# Computed effects of mutations in a minibinder against a bacterial nucleotidyltransferase-domain protein

The target is a polymerase nucleotidyl transferase domain-containing protein from Bacteria; the sequence shown may be one domain of it.

Target sequence: MKSTAEYISILRDYMTKNAAKYSITRMGIFGSVARGEQTEDSDIDVYLETSTPSMFALVHIKEDLQALFGCNVDIVRLRERMDTLLKNRIEKEGIYV

Starting minibinder, the first parent sequence: SKNKKKIERSMKEGIADVIGGKITMNSIIKSLFGDKNFTIEDVEDFLPEVDAIIEYLKKLIAESDNEQYKKALEFFQKLRKFLKKKKKKMQ

Structure prediction before any mutation:
């Protein structure tokens, strides 16, 4: 099982290599991994922001990260008009790269 | 026009993924719409992308009577209907 620091290291490397390709302006981890509460079966909650939204980019990023992390990844796109409870949770506990 | 070439390349990759079975209607719905975080802003952002793909596929089909492009067109027309239905429910 990977530590929070390991997940962040992998995500940082991914961001460095792929930010220009997918127009990613911000990326990070929130949820159980960010709180250090992950288990072997935990999903990885990733948030991101893009300057040019694309549904294909989101699907590819999800697939890429699932392969790199070896588990399911849930992606939340940061938006101005998003659920305020979720936005506040990401702001409170998110670890960005 | 560097932005136009980048957008066209992205559409080609997305179409190839659908034709090759790498991306399915279920995988898109699960990836983008399977949680409660999907909003009207997502529809507003993604609908123009879907419309552009549909127009691009119509152009390709006009140049070549390709069954795979026709099936991809049906896929994106179905996705467009799904997005419009979601938008109506959110309003």
């Amino acid at each position: 099982m990977k530590s929070t620091a390991e997940y962040i290291s992998i995500l940082r490397d991914y961001m460095t290599k792929n930010a220009a390709k997918y127009s990613i302006t911000r990326m990070g981890i929130f949820g159980s991994v960010a709180r250090g509460e992950q288990t072997e079966d935990s999903d990885i909650d990733v948030y991101l922001e893009t300057s040019t939204p694309s549904m294909f980019a989101l699907v590819h990023i999800k697939e890429d990260l699932q392969a790199l992390f070896g588990c399911n990844v849930d992606i939340v796109r940061l938006r101005e008009r998003m659920d305020t409870l979720l936005k506040n949770r990401i702001e409170k506990e998110g670890i960005y790269v | 026009s560097k932005n136009k070439k980048k957008i066209e390349r992205s559409m080609k990759e997305g179409i190839a993924d659908v034709i090759g079975g790498k991306i399915t209607m279920n995988s898109i719905i699960k990836s983008l719409f399977g949680d409660k975080n999907f909003t009207i802003e997502d529809v507003e952002d993604f609908l123009p992308e879907v419309d552009a793909i549909i127009e691009y596929l119509k152009k390709l089909i006009a140049e070549s009577d390709n069954e795979q492009y026709k099936k991809a067109l049906e896929f994106f027309q179905k996705l467009r209907k799904f997005l419009k239905k979601k938008k109506k429910k959110m309003q």

Every structure and every outcome below is the output of a prediction model; binding was never measured.

## 1. Asp17Glu/Ile23Leu

The Asp17Glu/Ile23Leu variant scores level with the parent sequence, which is kept. Residue 17 lies in the binder's first helix, where Asp17 hydrogen-bonds to the target's His60; Glu17 does the same. Residue 23, in the following loop, packs on target Phe56 and Val59 as isoleucine but only on Phe56 as leucine. Both mutations preserve the character of the side chain, acidic in one case and greasy in the other, which probably explains the small effect.

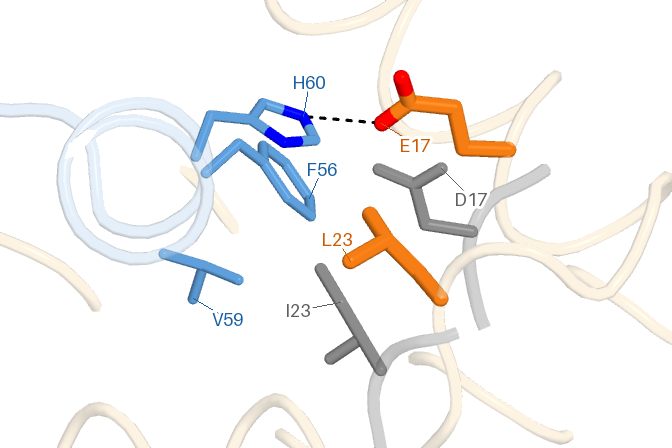
Close-up of Asp17Glu/Ile23Leu, with the old side chains in gray, the new ones in orange and the target's Phe56, Val59 and His60 in blue. Only one of the repeated predictions is pictured each time, with dashes for its possible hydrogen bonds; the description keeps to bonds found in a majority of the models.

## 2. Glu13Met

With Glu13Met, also in helix 1, predicted affinity is essentially unchanged, and the parent sequence stays. Glu13 has no lasting contact with the target, whereas Met13 packs on the target's Tyr22. Elsewhere, binder Lys6 loses its hydrogen bond to the backbone of target Ala20, and the backbone of binder Asn37 loses one to target Arg79. The new greasy contact may simply be offset by these polar losses.

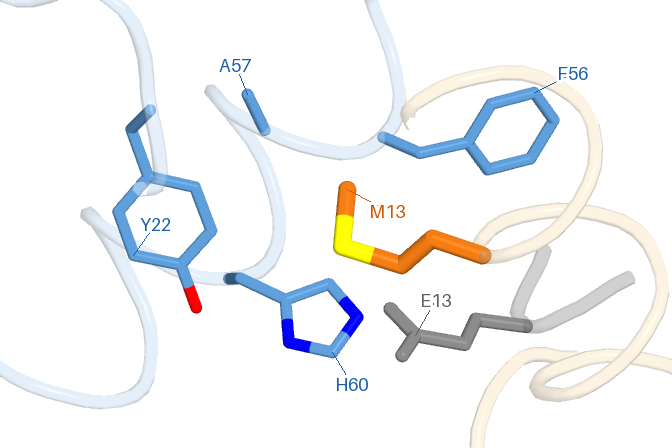
Close-up of Glu13Met, with the target's Tyr22, Phe56, Ala57 and His60.

## 3. Asp17Glu/Glu41Arg

Combining Asp17Glu with Glu41Arg gives a variant that neither gains nor loses appreciably, so the parent sequence is retained. Glu17 again keeps the hydrogen bond to target His60. In helix 3, Glu41 forms a salt bridge with target Arg81; Arg41 instead packs against that residue, placing two positive charges close together. Such a charge reversal would be expected to cost something, yet no clear penalty appears, and the contacts do not explain why.

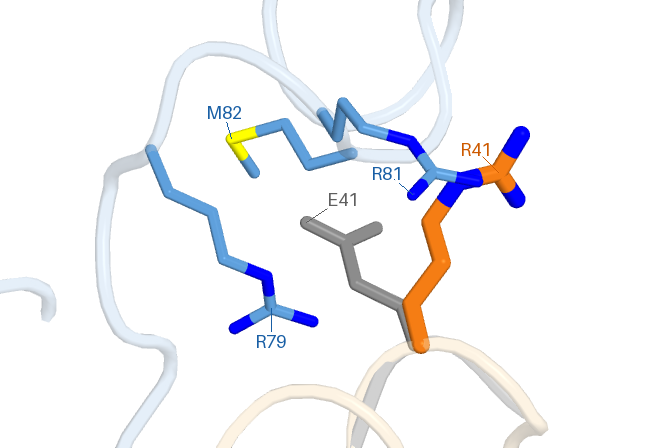
Close-up of Glu41Arg, with the old binder laid onto the new pose and the target's Arg79, Arg81 and Met82.

## 4. Lys6Glu

The Lys6Glu variant scores above the parent sequence and replaces it. Lys6, in helix 1, hydrogen-bonds to the backbone of target Ala20. Glu6 turns to target Thr52 instead, packing on it and hydrogen-bonding to it. Further away, binder Asp35 gains a salt bridge with target Lys62, while binder Glu41 loses its salt bridge with target Arg81. The polar match with Thr52 may contribute, but these wider shifts leave its share uncertain.

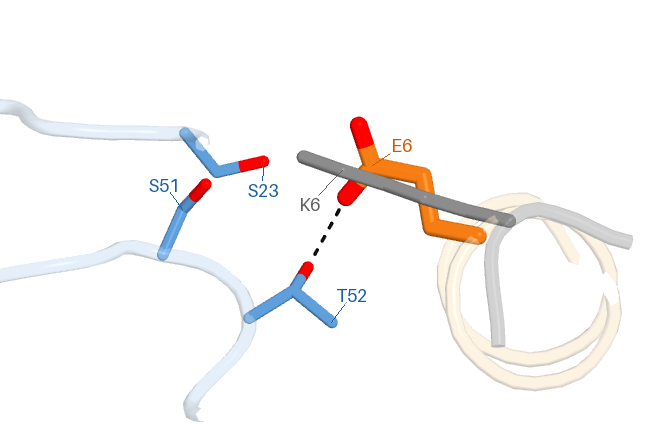
Close-up of Lys6Glu, with the old binder laid onto the new pose and the target's Ser23, Ser51 and Thr52.

## 5. Glu41Ile

Replacing the acid at position 41 with isoleucine produces a variant that scores about the same as the parent sequence, which is carried on. In this parent, Glu41 forms a salt bridge with target Arg79. Ile41 packs on target Arg81 and Met82 instead. Binder Glu44 and Asp45 now form salt bridges with target Arg81 and Arg79 respectively, so neighboring acids may compensate for the lost charge.

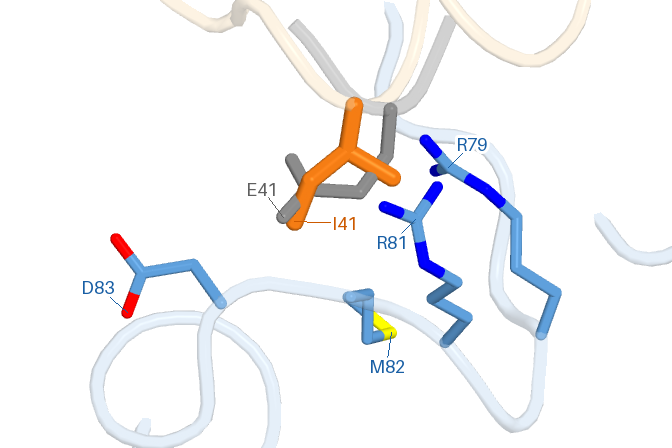
Close-up of Glu41Ile, with the target's Arg79, Arg81, Met82 and Asp83.

## 6. Asp17Leu

Asp17Leu scores below the parent sequence and is not kept. Asp17 both packs on target His60 and hydrogen-bonds to it. Leu17 packs on target His60 and Phe56 but cannot form that hydrogen bond. The binder also shifts in its predicted pose, and binder Glu6 no longer packs on target Thr52. Losing a polar partner for the histidine is a likely cause, though the shift may matter as well.

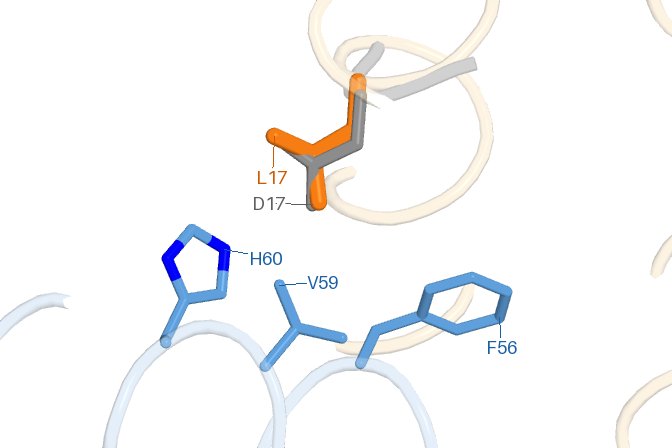
Close-up of Asp17Leu, with the old binder laid onto the new pose and the target's Phe56, Val59 and His60.

## 7. Asp42Glu

For Asp42Glu, in helix 3, predicted affinity is lower, and the parent sequence remains. Asp42 forms salt bridges with two target residues, Arg77 and Arg79; Glu42 retains only the one with Arg79. The charge is identical and the side chain is just one carbon longer, which suggests that the size of the acid matters here.

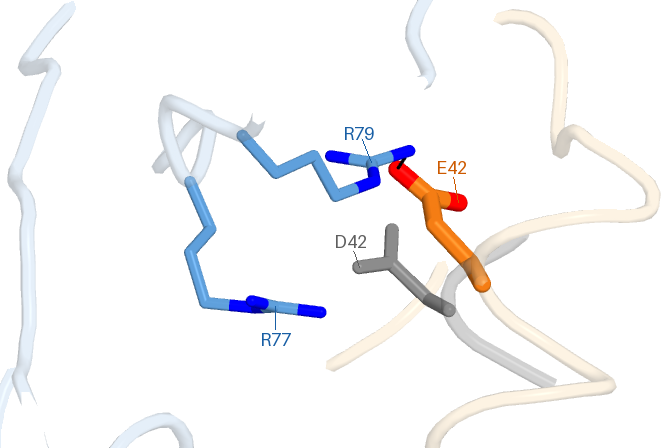
Close-up of Asp42Glu, with the target's Arg77 and Arg79.

## 8. Ile23Leu

Tested alone in the current parent sequence, Ile23Leu scores below it and is dropped. Ile23 packs on target Phe56, Val59 and His60, while Leu23 keeps only the first two. Binder Glu6 gains a hydrogen bond to target Ser23, but binder Asp35 loses its hydrogen bond to the backbone of target Ile75. The altered shape of the side chain may fit this patch less well, although the distant changes could also contribute.

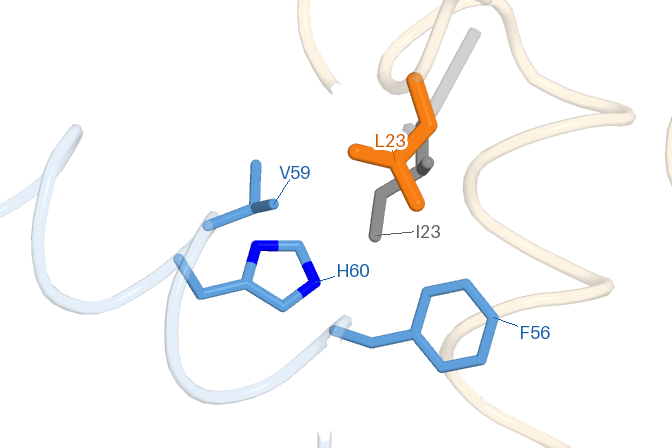
Close-up of Ile23Leu, with the target's Phe56, Val59 and His60.

## 9. Ile53Ala

The Ile53Ala variant is on a par with the parent sequence, which is not replaced. Ile53, in helix 3, packs on target Phe56; the much smaller Ala53 has no steady contact with the target. Binder Asn37 and Glu41 gain contacts with target Leu86 and Arg79, while binder Ser10 loses its hydrogen bond to target Ser54. Other contacts probably make up for the greasy surface removed at position 53.

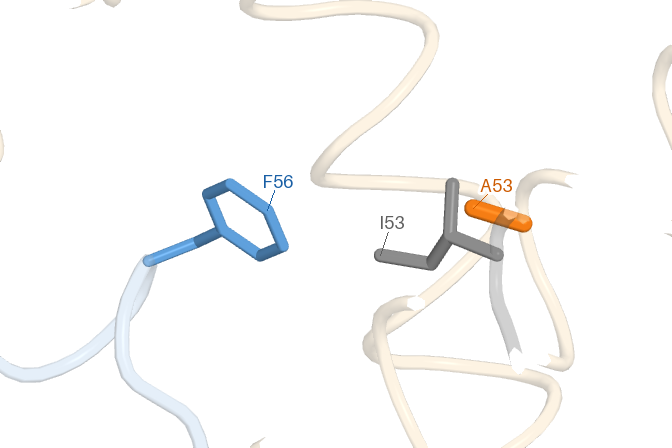
Close-up of Ile53Ala, with the target's Phe56.

## 10. Asp35Asn

Asp35Asn scores above the parent sequence and becomes the new one. Position 35 is in the loop between helices 2 and 3. Asp35 forms a salt bridge with target Lys62 but also sits near the like-charged target Asp74. Asn35 gives up the salt bridge, keeps the hydrogen bond to the backbone of target Ile75 and packs on that residue. Relief of the repulsion from Asp74 is a plausible reason for the gain.

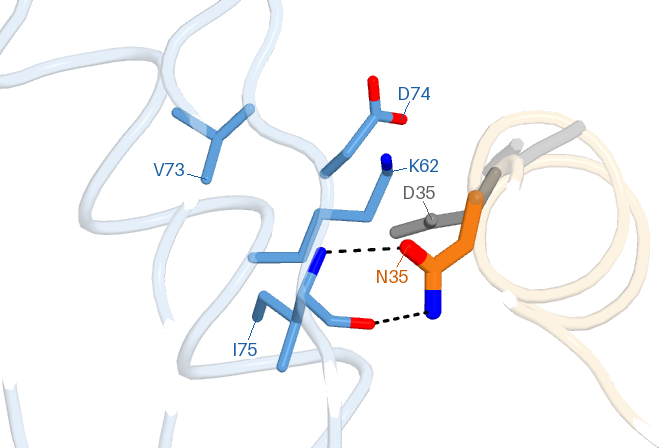
Close-up of Asp35Asn, with the target's Lys62, Val73, Asp74 and Ile75.

## 11. Ser27Pro

Ser27Pro, in helix 2, has lower predicted affinity than the parent sequence and goes no further. Ser27 only grazes target Val59 and Glu63, and Pro27 grazes Glu63 alone. The larger changes are nearby: binder Ile23 and Ser31 no longer pack on target Val59, and binder Asn35 no longer packs on target Ile75. Why this substitution should disturb them is not clear from the contacts.

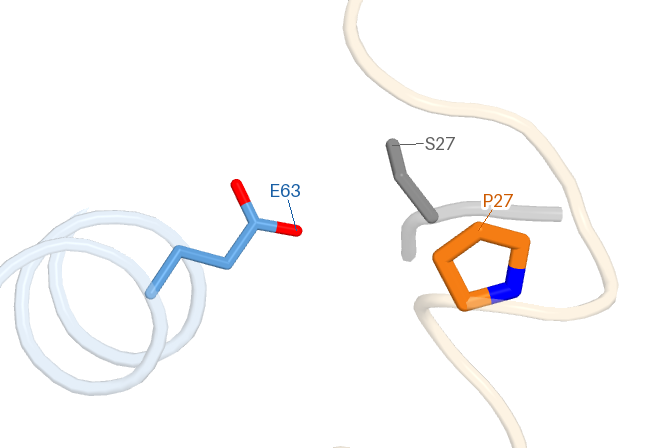
Close-up of Ser27Pro, with the target's Glu63.

## 12. Asn37Tyr

The Asn37Tyr variant scores above the parent sequence and takes its place. Asn37, in the same loop as Asn35, packs only on target Val76. Tyr37 packs on target Phe30, Asp45, Asp74, Ile75, Val76 and Leu86, and also hydrogen-bonds to Asp45. A large aromatic ring carrying a hydroxyl group probably suits this mixture of greasy and polar neighbors.

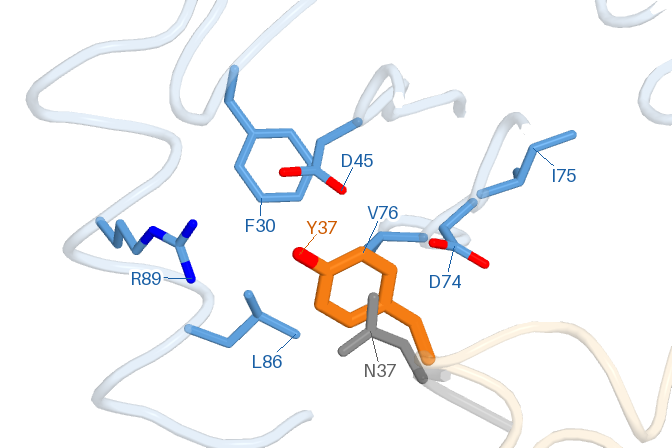
Close-up of Asn37Tyr, with the target's Phe30, Asp45, Asp74, Ile75, Val76, Leu86 and Arg89.

## 13. Asn35Arg

Asn35Arg scores far below the parent sequence, which is kept. Arg35 retains the hydrogen bond to the backbone of target Ile75 but no longer packs on that residue. Binder Tyr37 also loses its packing on Ile75, and binder Asp42 loses its salt bridge with target Arg77. A bulky positive charge may be poorly placed in a loop that lies near target Lys62.

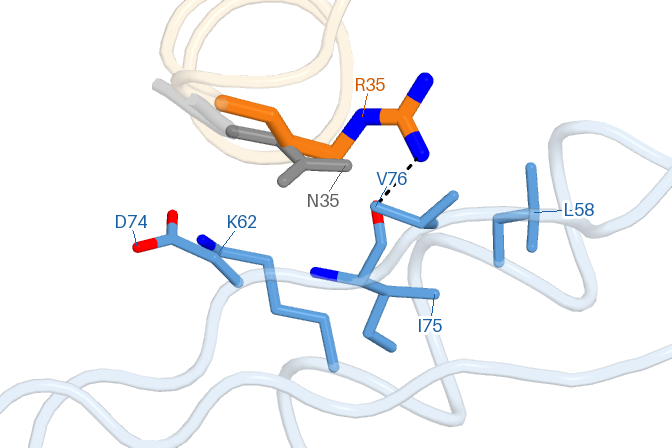
Close-up of Asn35Arg, with the target's Leu58, Lys62, Asp74, Ile75 and Val76.

## 14. Asp17Ser/Phe46Leu

With Asp17Ser and Phe46Leu together, predicted affinity is far lower, and the parent sequence stands. Ser17 merely grazes target His60, without the hydrogen bond made by Asp17. In helix 3, Phe46 packs on target Pro53, Ser54, Met55, Leu58 and Arg77, whereas Leu46 reaches only Met55. Loss of the broad aromatic surface may weigh heavily, but the two mutations cannot be separated here.

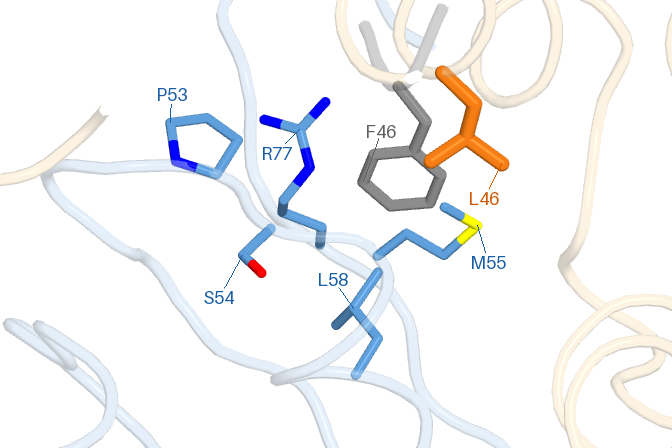
Close-up of Phe46Leu, with the target's Pro53, Ser54, Met55, Leu58 and Arg77.

## 15. Asn3Tyr

Asn3Tyr, near the start of helix 1, leaves the score about where it was, and the parent sequence is unchanged. Asn3 lies at the edge of target Thr52; Tyr3 makes similarly slight contact with Ser51 and Thr52. The added aromatic bulk apparently finds little to pack against.

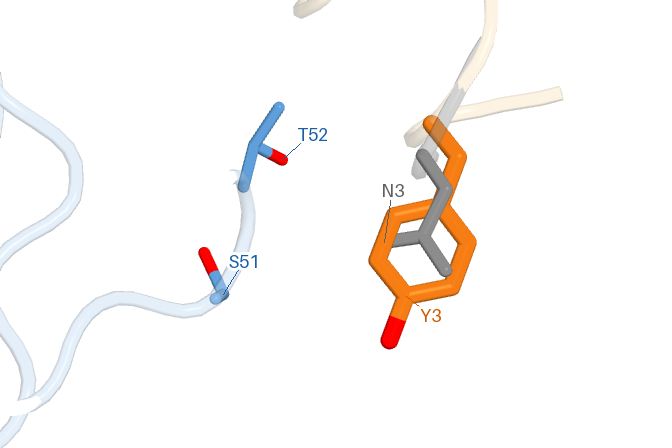
Close-up of Asn3Tyr, with the target's Ser51 and Thr52.

## 16. Ser10Phe/Ile23Leu

The Ser10Phe/Ile23Leu variant scores above the parent sequence and becomes the new one. In helix 1, Ser10 hydrogen-bonds to target Ser54; Phe10 instead packs on target Tyr22, Ser23, Thr52, Ser54 and Ala57. At position 23, both isoleucine and leucine pack on Phe56 and His60 in this setting. The larger contact surface of Phe10 is a likely source of the gain, but Ser10Phe is never tested alone.

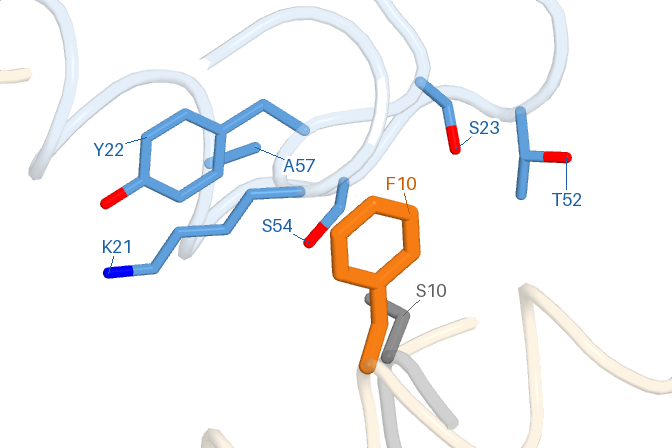
Close-up of Ser10Phe, with the target's Lys21, Tyr22, Ser23, Thr52, Ser54 and Ala57.

## 17. Ser27Thr

Ser27Thr brings no clear change in score, so the parent sequence holds. Thr27 still only brushes target Val59. Binder Ser31 gains a hydrogen bond to target Glu63, while binder Glu44 loses its salt bridge with target Arg81. The small, polar character of the side chain is preserved, in keeping with the small effect.

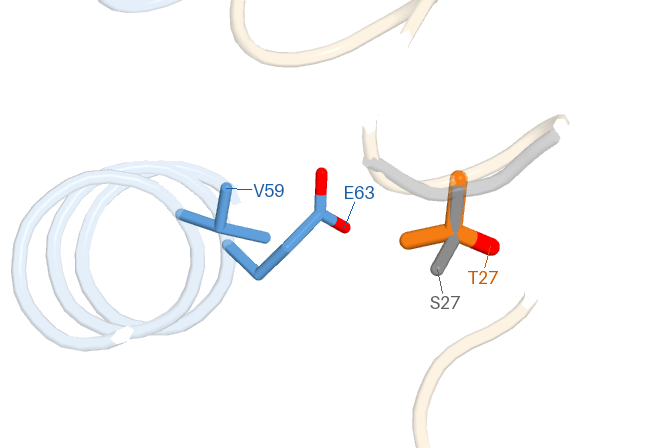
Close-up of Ser27Thr, with the target's Val59 and Glu63.

## 18. Asn35Lys

Asn35Lys scores far below the parent sequence and is not adopted. Asn35 packs on target Lys62 and Ile75 and hydrogen-bonds to the backbone of Ile75. Lys35 loses the hydrogen bond and only skims Lys62 and Asp74. As with arginine at this position, a positive charge near Lys62 may be unfavorable.

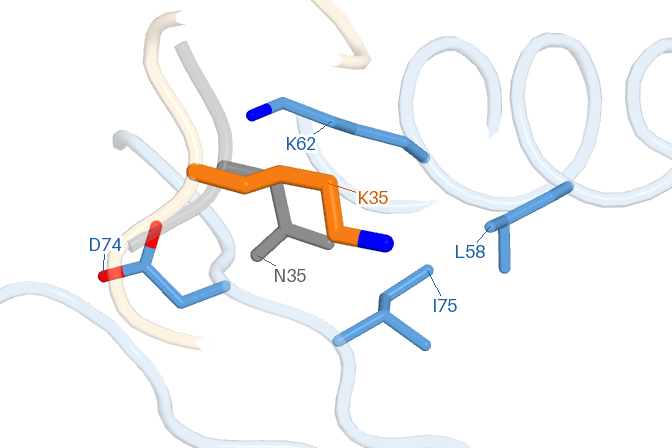
Close-up of Asn35Lys, with the target's Leu58, Lys62, Asp74 and Ile75.

## 19. Lys89Glu

Lys89Glu, in helix 4, scores the same as the parent sequence to within the model's resolution, and the parent is retained. Neither side chain has a steady contact with the target, so even a full charge reversal has little to act on.

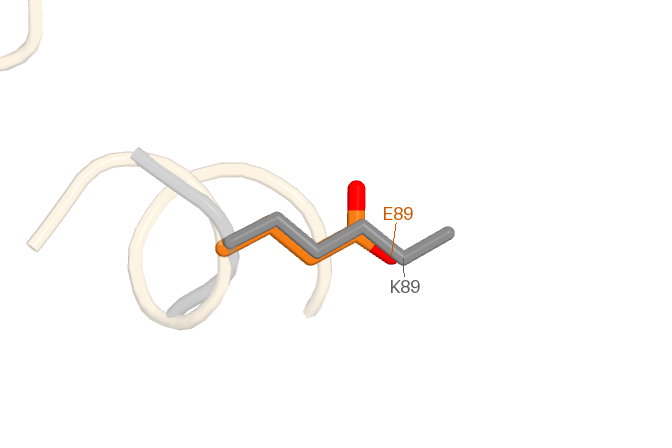
Close-up of Lys89Glu, where no target residue is close enough to be drawn.

## The final design

The overall best is the Ser10Phe/Ile23Leu variant, which also carries Lys6Glu, Asp35Asn and Asn37Tyr. It scores far above the starting design.

Final minibinder: SKNKKEIERFMKEGIADVIGGKLTMNSIIKSLFGNKYFTIEDVEDFLPEVDAIIEYLKKLIAESDNEQYKKALEFFQKLRKFLKKKKKKMQ

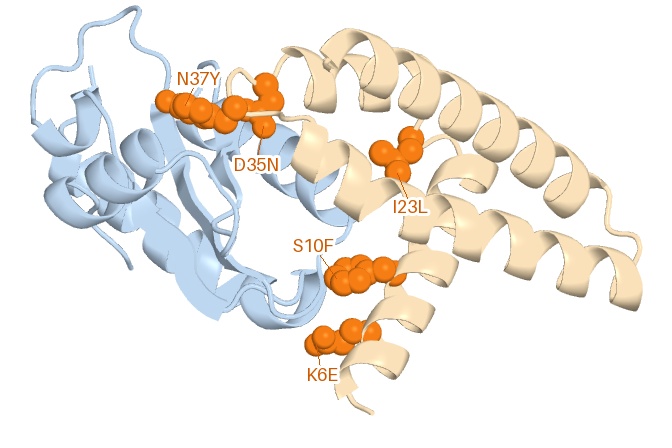
The whole final complex, with the target in pale blue, the binder in pale orange and the side chains that differ from the start as orange spheres.

## What this target wants from a binder

The predictions favor an aromatic, partly polar side chain at binder position 37, where tyrosine meets target Phe30, Asp45, Ile75, Val76 and Leu86. Next to it, position 35 favors a small neutral side chain such as asparagine: aspartate scores lower, and lysine and arginine much lower.

In helix 1, an acid at position 17 suits target His60, with aspartate and glutamate seemingly interchangeable; leucine is unfavorable, and serine is seen only alongside Phe46Leu. Glutamate at position 6 is preferred over lysine. Phenylalanine at position 10 looks promising beside target Tyr22 and Ala57, though it was tested only together with Ile23Leu. At position 23, a greasy side chain is suitable, but the choice between isoleucine and leucine depends on the surrounding sequence.

In helix 3, aspartate at position 42 is favored over glutamate for pairing with target Arg77 and Arg79. Phe46 covers a broad greasy patch and is probably worth keeping, although its replacement was never isolated. Positions 41 and 53 are more forgiving, at least for the changes tried. The main things to avoid are positive charge at position 35, loss of the acid at position 17 and proline at position 27.